Client: One contact stands out at this site: a binder arginine that pairs with a glutamate on the target and also reaches the backbone of the target's first strand. The target is a type II toxin-antitoxin system RelE/ParE family toxin from Bacillaceae, perhaps a single domain of it. In such systems, a partner antitoxin normally keeps the toxin in check.
The target sequence is: MKVEWTETASNKLSEIKSELYSEQETAEYKVQLILEIEKTILQTGCLFPSRNYKNRNYVKVKPNIISYKYYPNKEIYLIVAFQHQRQNKRY
The binder is a 68-residue minibinder, and its starting sequence is: QSKSERIEDLYLDFQEKARAPFAEWSAALDELRRTGSQDAPQRVMAADRKMQNLHIEFEANARKVLNQ

Co-folded model of the target and the binder:
């Protein structure tokens, strides 16, 4: 199994900034966050499906919520959304 | 053309410009997964910075449209 990212999800991760840490420290955090997200998805698989969307799964890697689809014919999980846990969702 | 339509055009322009840095990001991440190369994390973050700067530019341009 592989984990892949949409451009949209990658762009959302790129928006992470810190007022408290240098660009280098933030960059190192982002690399570790990417690896932790992928590890978590590979360990979780399809255990936590969305109630609202077909072929949509979620994991949390605090403070982020990551949404991904499963494509068994390509043996991939595709990350389609990346969002901070405190974002308000309507609907 | 409405403000909303102009902002959408700016977003589409951002997406097109971000495609190459996203391809760079994806390739560097792929190398990191396969090899653990010492240079791969730096290449991931260089591409990430390009995408971040493009998004900041989009936000600035969108804000100008809203203020007109």
């Amino acid at each position: 199994m592989k984990v892949e990212w949409t451009e949209t999800a990658s762009n959302k991760l790129s928006e992470i900034k810190s007022e408290l840490y240098s660009e280098q420290e933030t960059a190192e955090y982002k690399v570790q966050l990417i690896l932790e997200i992928e590890k978590t998805i590979l360990q979780t698989g399809c255990l936590f499906p969305s109630r609202n969307y077909k072929n949509r799964n979620y994991v949390k890697v605090k403070p982020n919520i990551i949404s991904y689809k499963y494509y068994p014919n390509k043996e991939i999980y595709l990350i389609v959304a990346f969002q901070h846990q405190r974002q308000n969702k309507r609907y | 053309q409405s403000k909303s339509e102009r902002i959408e055009d700016l977003y589409l322009d951002f997406q097109e410009k971000a495609r190459a840095p996203f391809a760079e990001w994806s390739a560097a991440l792929d190398e990191l997964r396969r090899t653990g190369s010492q240079d791969a994390p730096q290449r991931v973050m260089a591409a990430d910075r390009k995408m971040q700067n493009l998004h900041i530019e989009f936000e600035a341009n969108a804000r100008k449209v809203l203020n007109q």

Consultant: That arginine is Arg33, in the first of the binder's two contacting helices. Its partners are the target's Glu38 and the backbone of Val3. One caution covers everything here: structures and binding effects alike come from a prediction model, not from laboratory tests. Each trial is compared with the template, the best design so far, which is replaced only when a trial is predicted to improve on it.

Client: Then the first trial is p.Arg33Met, at that same arginine. If we make this edit, do we lose affinity?

Consultant: Yes, predicted affinity falls, and by a large margin, so the template stays. The model finds no dependable placement for the variant, so no new contacts can be read. Methionine is uncharged and cannot pair with the target's Glu38, which is probably part of the loss.

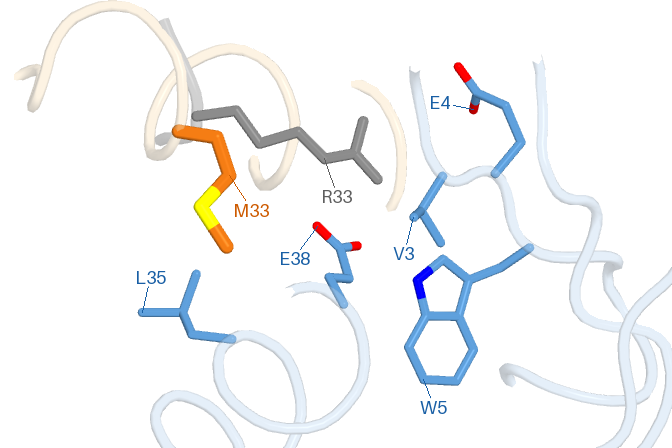
Close-up of p.Arg33Met laid onto the earlier design's pose, with the old side chain gray, the new one orange, and the target's Val3, Glu4, Trp5, Leu35 and Glu38 blue. These views use one predicted model apiece and draw its polar contacts as dashes; the description keeps to bonds found in a majority of the models.

Client: The next trial moves to helix 2 of the binder, where Met45 rests against the target's Ala27 and Val31. How does p.Met45Arg change affinity for the target?

Consultant: It probably lowers it, and the predicted drop is large. The template is kept. Again the modelled complex is too uncertain to show what Arg45 touches. The likely problem is a charged side chain replacing an oily one against the nonpolar Ala27 and Val31.

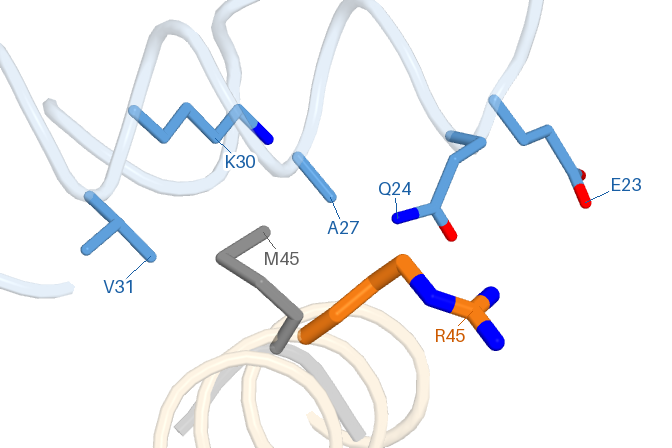
Close-up of p.Met45Arg with the target's Glu23, Gln24, Ala27, Lys30 and Val31.

Client: Now a trial with two edits, p.Leu32Phe and p.Gln52Met. Leu32, in helix 1, sits against the target's Leu35. Gln52, in helix 2, hydrogen-bonds to the backbone of the target's Ser14 and Ile16 and lies against Ser14. Would the binder bind better or worse after both?

Consultant: Much worse, according to the prediction, so neither edit is carried forward. No trustworthy pose emerges. Methionine lacks the polar group that lets glutamine hydrogen-bond to the target's backbone, which may contribute, but the trial cannot separate the two edits.

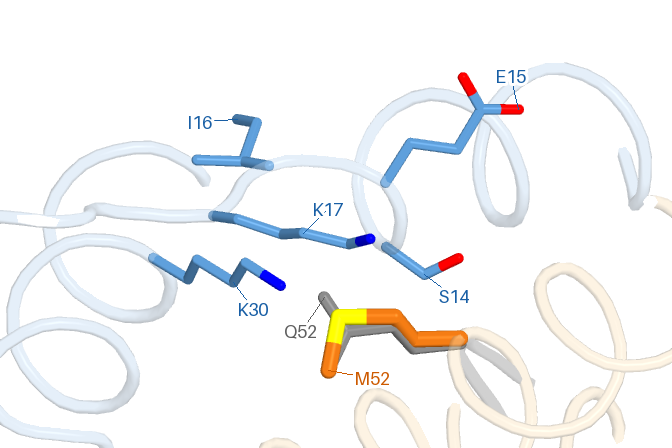
Close-up of p.Gln52Met laid onto the earlier design's pose, with the target's Ser14, Glu15, Ile16, Lys17 and Lys30.

Client: Another pair: p.Phe14Ser in helix 1 and p.Asp48Leu in helix 2. Phe14 covers the target's Asn11. Asp48 forms a salt bridge with the target's Lys30 and also lies against Ser14. How would you characterise the impact on the bound state?

Consultant: The bound state is predicted to be strongly destabilised, and the template remains in place. The model cannot settle the variant on the target. Leucine has no charge to offer Lys30, a plausible contributor, though the loss of Phe14 could matter as much.

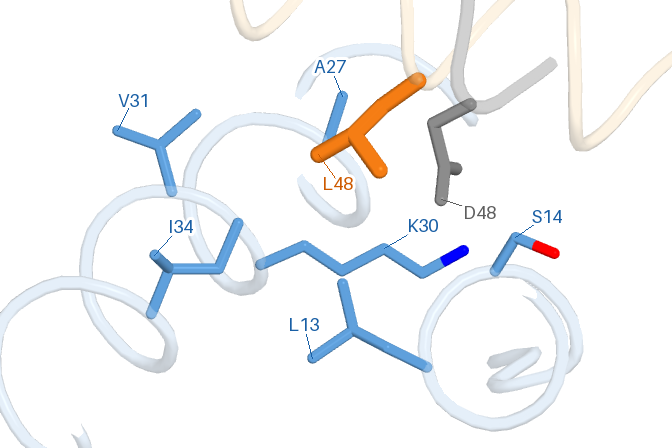
Close-up of p.Asp48Leu with the target's Leu13, Ser14, Ala27, Lys30, Val31 and Ile34.

Client: Next is p.Arg6Gln, near the start of helix 1, where the arginine has no lasting contact with the target. What is the expected binding outcome relative to the template?

Consultant: Likely comparable, so the template is not replaced. Gln6 makes no steady contact either. That fits a position outside the interface, where losing a positive charge costs little.

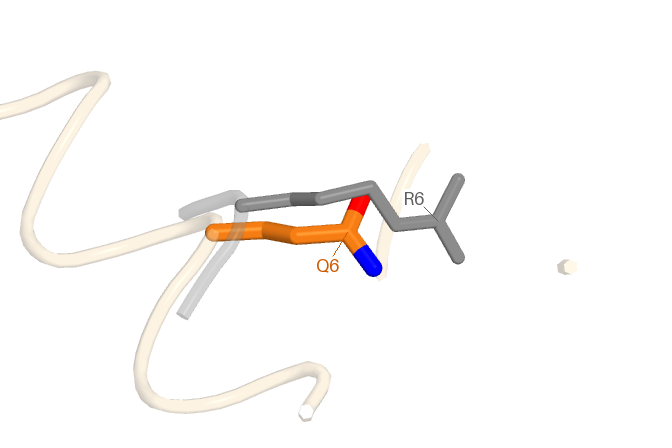
Close-up of p.Arg6Gln, with no target residue close enough to be drawn.

Client: Staying in helix 1, this trial joins p.Gln15Tyr and p.Arg19Val. Both original residues only graze the target's Glu7. Does the pair leave binding unchanged?

Consultant: No, predicted binding goes down sharply, and the template stands. The variant has no reliable modelled pose. Such slight original contacts do not explain so large a loss, and the two edits cannot be told apart.

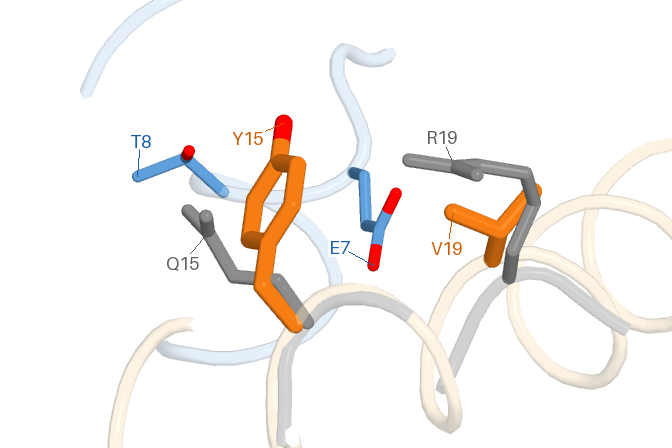
Close-up of p.Gln15Tyr and p.Arg19Val laid onto the earlier design's pose, with the target's Glu7 and Thr8.

Client: Back to helix 2, with p.Asp48Glu and p.Arg49Asp together. Asp48 has its salt bridge to the target's Lys30 and its contact with Ser14, while Arg49 forms a salt bridge with the target's Glu23. If we make both edits, do we lose affinity?

Consultant: Yes, a large loss is predicted, and neither edit is kept. The new contacts cannot be read with any confidence. Asp49 would place a negative charge where a positive one had paired with Glu23, a likely source of repulsion. The longer acid at position 48 remains a second suspect.

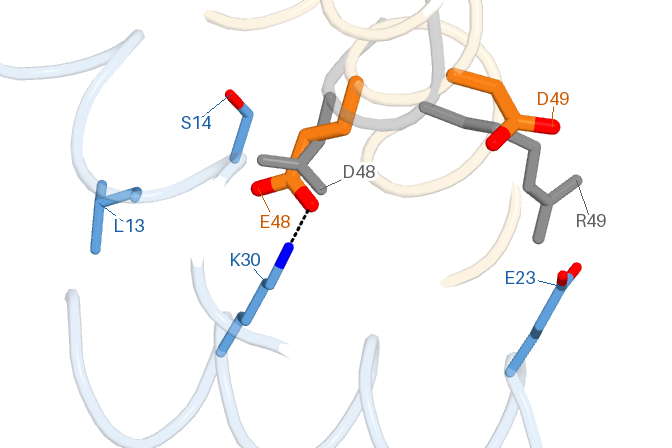
Close-up of p.Asp48Glu and p.Arg49Asp with the target's Leu13, Ser14, Glu23 and Lys30.

Client: The following trial has p.Asp48Glu again, now with p.Arg49Phe. The original contacts are the same: Asp48 with the target's Lys30 and Ser14, Arg49 with its Glu23. How does this pair change affinity?

Consultant: It probably lowers it, again by a lot, so the template is untouched. The pose is too uncertain to interpret. Phenylalanine cannot form a salt bridge with Glu23, which may matter. Since p.Asp48Glu is common to both trials, though, neither shows which position does the damage.

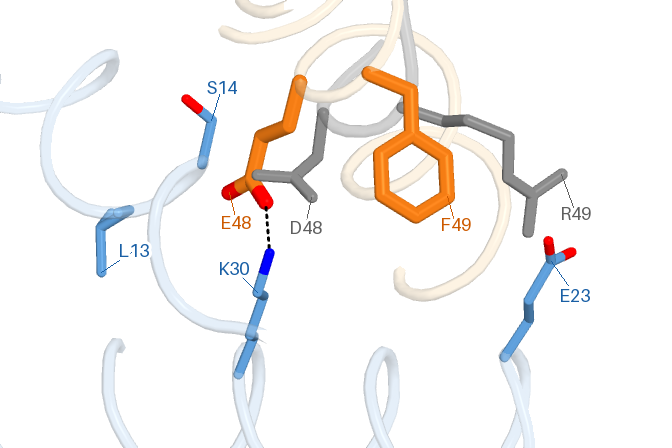
Close-up of p.Asp48Glu and p.Arg49Phe with the target's Leu13, Ser14, Glu23 and Lys30.

Client: Further along helix 2, Ile56 makes marginal contact with the target's Lys17. Would the binder bind better or worse after p.Ile56Ala?

Consultant: Worse, apparently. The predicted loss is clear but not among the largest, and the template is retained. The model gives no firm position for Ala56. Alanine is much smaller, so it probably offers less surface to Lys17.

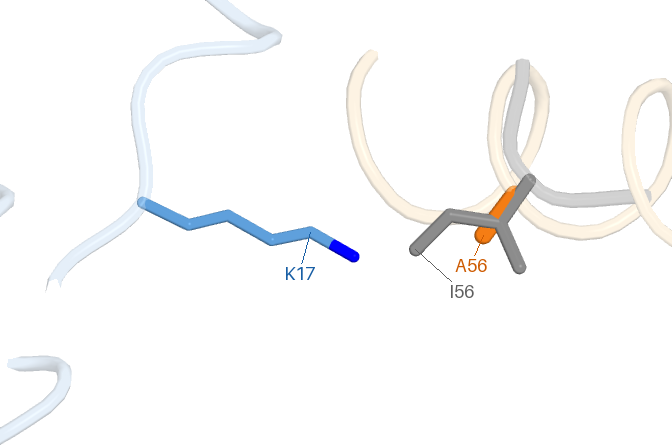
Close-up of p.Ile56Ala with the target's Lys17.

Client: Now p.Pro41Ala, close to the start of helix 2. The proline just meets the target's Val31. How would you characterise the impact on the bound state?

Consultant: The bound state is predicted to be greatly stabilised, so p.Pro41Ala enters the template. Ala41 touches Val31 as lightly as proline does, so direct contact does not explain the gain. Alanine generally suits a helix better than proline, which may help the binder hold its shape.

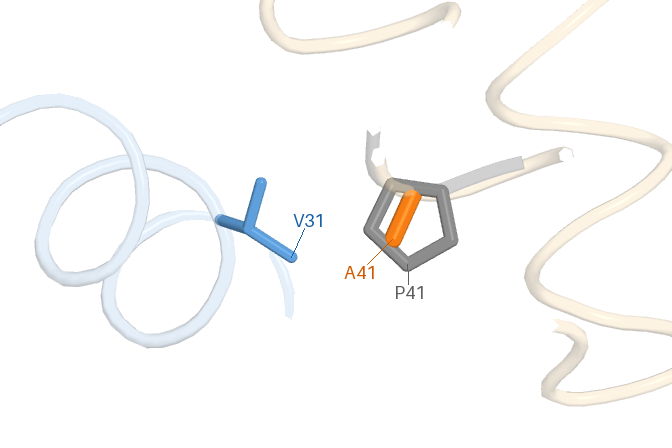
Close-up of p.Pro41Ala with the target's Val31.

Client: With Ala41 in place, the next trial is p.His55Tyr in helix 2. His55 hydrogen-bonds to the target's Glu15 and lies against it. What is the expected outcome relative to the template?

Consultant: Likely impaired, and severely, so His55 stays. Tyr55 still rests on Glu15 but loses the hydrogen bond. Elsewhere, the binder's Glu59 gains a salt bridge with the target's Lys17, which evidently does not compensate in the prediction. The lost polar link to Glu15 is the likeliest reason.

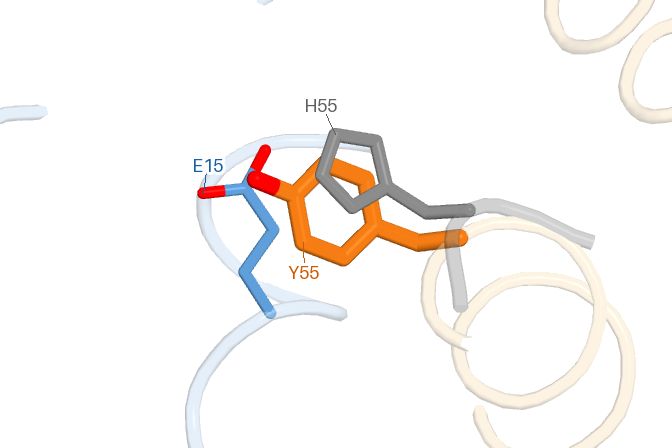
Close-up of p.His55Tyr with the target's Glu15.

Client: Another helix 2 pair: p.Met45Ile and p.Gln52Phe. In the current template, Met45 contacts the target's Ala27, Glu28 and Val31. Gln52 keeps its hydrogen bonds to the backbone of Ser14 and Ile16, and its contact with Ser14. Does the pair leave binding unchanged?

Consultant: No, predicted binding drops heavily, and the template does not change. Ile45 keeps Ala27 and Val31 but loses Glu28. Phe52 shifts to the target's Glu15 and Lys17, without the backbone hydrogen bonds. The binder's Arg19 gains a salt bridge with the target's Glu7, yet the total is still poor. A nonpolar ring cannot replace glutamine's hydrogen bonds, a probable factor, but the edits are not separated.

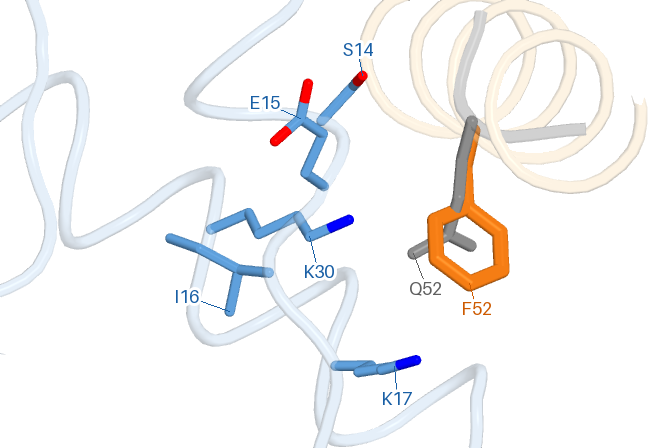
Close-up of p.Gln52Phe with the target's Ser14, Glu15, Ile16, Lys17 and Lys30.

Client: Position 33 returns with p.Arg33Ser. The arginine still holds the target's Glu38 and the backbone of Val3. If we make this edit, do we lose affinity?

Consultant: Yes, a large loss is expected, and Arg33 remains. Ser33 has no steady contact with the target, and the whole binder is modelled in a different pose. Serine is short and uncharged, so it probably cannot replace the pairing with Glu38.

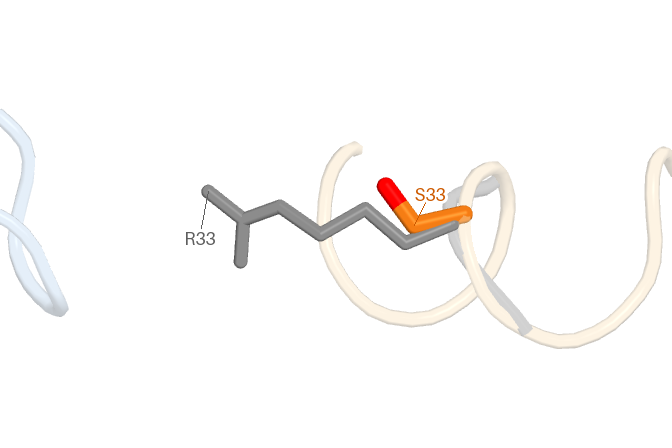
Close-up of p.Arg33Ser, with the old binder laid onto the new pose and no target residue close enough to be drawn.

Client: The next trial pairs p.Phe22Gln in helix 1 with p.Met45Phe in helix 2. Phe22 lies against the target's Thr6, Glu7 and Ser10, and Met45 against Ala27, Glu28 and Val31. How does the pair change affinity?

Consultant: It probably lowers it, by a wide margin, so the template holds. The prediction offers no dependable pose. Glutamine gives up the aromatic ring at position 22, which may hurt, but the bulkier Phe45 could be equally responsible.

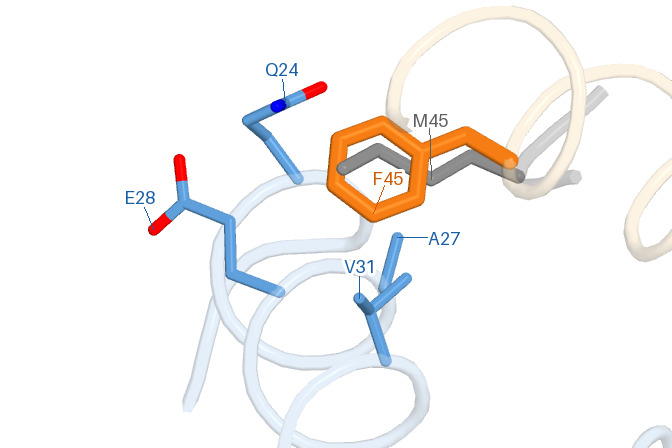
Close-up of p.Met45Phe with the target's Gln24, Ala27, Glu28 and Val31.

Client: Now p.Arg19His in helix 1 with p.Met51Lys in helix 2. Arg19 only brushes the target's Glu7, and Met51 has slight contact with Ser10, Asn11 and Ser14. Would the binder bind better or worse?

Consultant: Better, by a clear predicted margin, and both edits join the template. His19 hydrogen-bonds to Glu7, and its backbone makes another hydrogen bond to the same residue. Lys51 hydrogen-bonds to the target's Ser10 and Ser14 and lies along Ser10, Asn11 and Ser14. The binder's Asp48 also gains a hydrogen bond to Ser14. Polar side chains probably suit these polar neighbours, though the trial does not divide the credit.

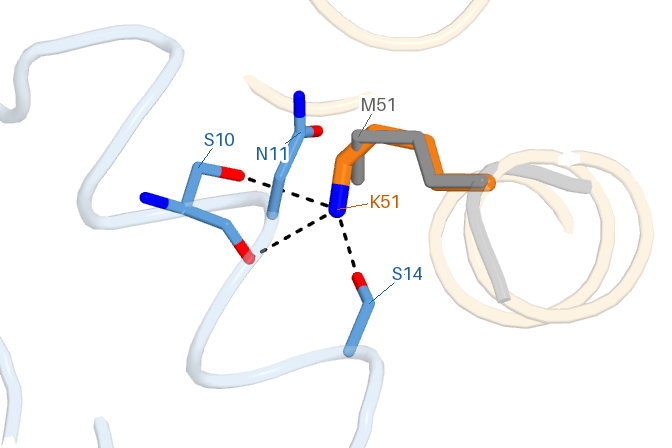
Close-up of p.Met51Lys with the target's Ser10, Asn11 and Ser14.

Client: Position 22 comes up alone this time, as p.Phe22Lys. The phenylalanine covers the target's Thr6, Glu7 and Ser10. How would you characterise the impact on the bound state?

Consultant: The bound state is predicted to be strongly destabilised, so Phe22 stays. Lys22 hydrogen-bonds to the backbone of the target's Trp5 and touches Glu7 and Ser10, but no longer Thr6. Nearby, His19 loses its backbone hydrogen bond to Glu7, and Lys51 exchanges its hydrogen bond to Ser14 for one to Asn11. Lysine has no aromatic ring, and its new polar contact apparently does not make up for that.

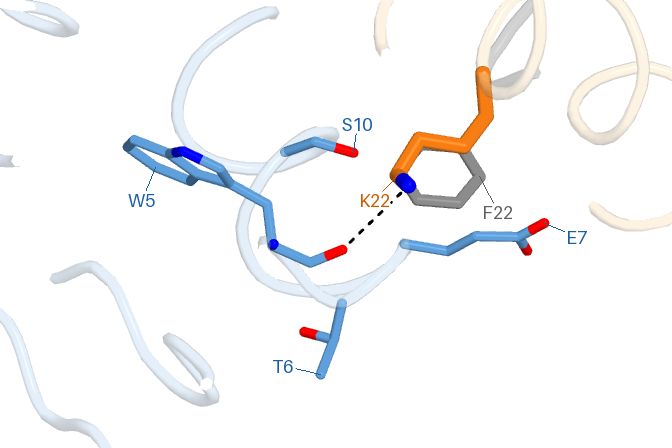
Close-up of p.Phe22Lys with the target's Trp5, Thr6, Glu7 and Ser10.

Client: Next, p.Arg49Pro and p.Gln52Glu, both in helix 2. In this template Arg49 has only light contact with the target's Glu23, Gln24 and Ala27, while Gln52 still hydrogen-bonds to the backbone of Ser14 and Ile16 and rests on Ser14. What is the expected outcome relative to the template?

Consultant: Likely impaired, with a large predicted loss, and neither edit is adopted. No clear pose is available. Proline tends to disturb a helix, a possible cause, but glutamate's added negative charge cannot be ruled out.

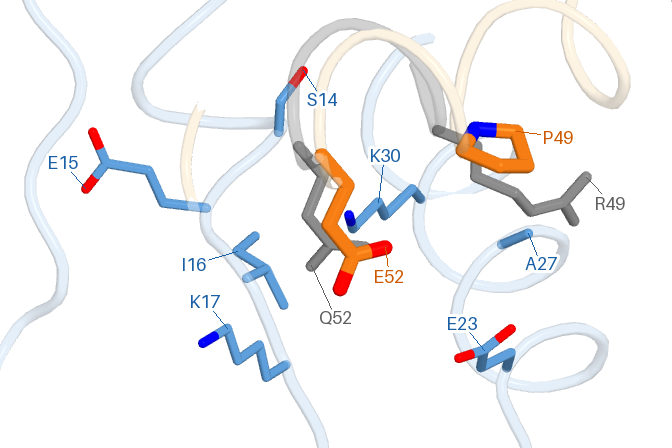
Close-up of p.Gln52Glu and p.Arg49Pro laid onto the earlier design's pose, with the target's Ser14, Glu15, Ile16, Lys17, Glu23, Ala27 and Lys30.

Client: Then p.Lys51Gln, where the lysine hydrogen-bonds to the target's Ser10 and Ser14 and also lies against Asn11. Does this edit leave binding unchanged?

Consultant: Yes, roughly unchanged in the prediction, so the template keeps Lys51. Gln51 hydrogen-bonds to Ser10 and Asn11, while Asp48 loses its hydrogen bond to Ser14. Both side chains are polar, which probably explains why either is tolerated here.

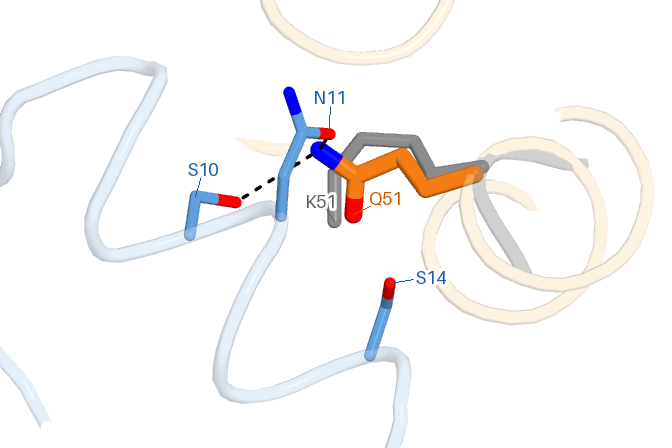
Close-up of p.Lys51Gln with the target's Ser10, Asn11 and Ser14.

Client: Which design stands as the overall best?

Consultant: The template carrying p.Pro41Ala, p.Arg19His and p.Met51Lys, which is predicted to be far better than the starting design.
Its sequence is: QSKSERIEDLYLDFQEKAHAPFAEWSAALDELRRTGSQDAAQRVMAADRKKQNLHIEFEANARKVLNQ

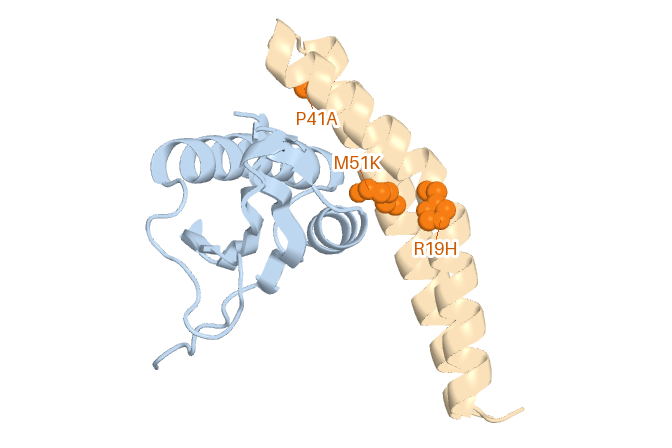
The whole final complex, with the target pale blue, the binder pale orange, and the side chains that differ from the start shown as orange spheres.

Client: So what does this target want from a binder?

Consultant: The predictions favor a two-helix surface that matches oily patches with oily side chains and charged or polar spots with suitable partners. The firmest lessons come from edits made alone. Arg33 should stay, since both methionine and serine lose the pairing with the target's Glu38. Phe22 does better than lysine against Thr6, Glu7 and Ser10. His55 does better than tyrosine beside Glu15. Position 45 needs a nonpolar side chain rather than arginine against Ala27 and Val31, and Ile56 is preferable to the smaller alanine near Lys17.

Other lessons are less certain. Every change at Gln52, Asp48 and Arg49 accompanies a large predicted loss, but always alongside another edit. Keeping Gln52 for the backbone of Ser14 and Ile16, and Asp48 for Lys30, is the cautious choice. Leu32 and Phe14 are also changed only in pairs. Trp25, Leu29 and Val44, which meet the target's nonpolar residues in the final model, are never varied.

For improvement, the predictions favor alanine over proline at position 41, and histidine at 19 together with lysine at 51. Glutamine serves about as well as lysine at 51, so polarity there seems to matter more than charge. Position 6 looks free to vary. The main things to avoid are removing the charge at 33, placing a charge against the Ala27 and Val31 patch, and assuming that one new hydrogen bond or salt bridge will repay a lost core contact.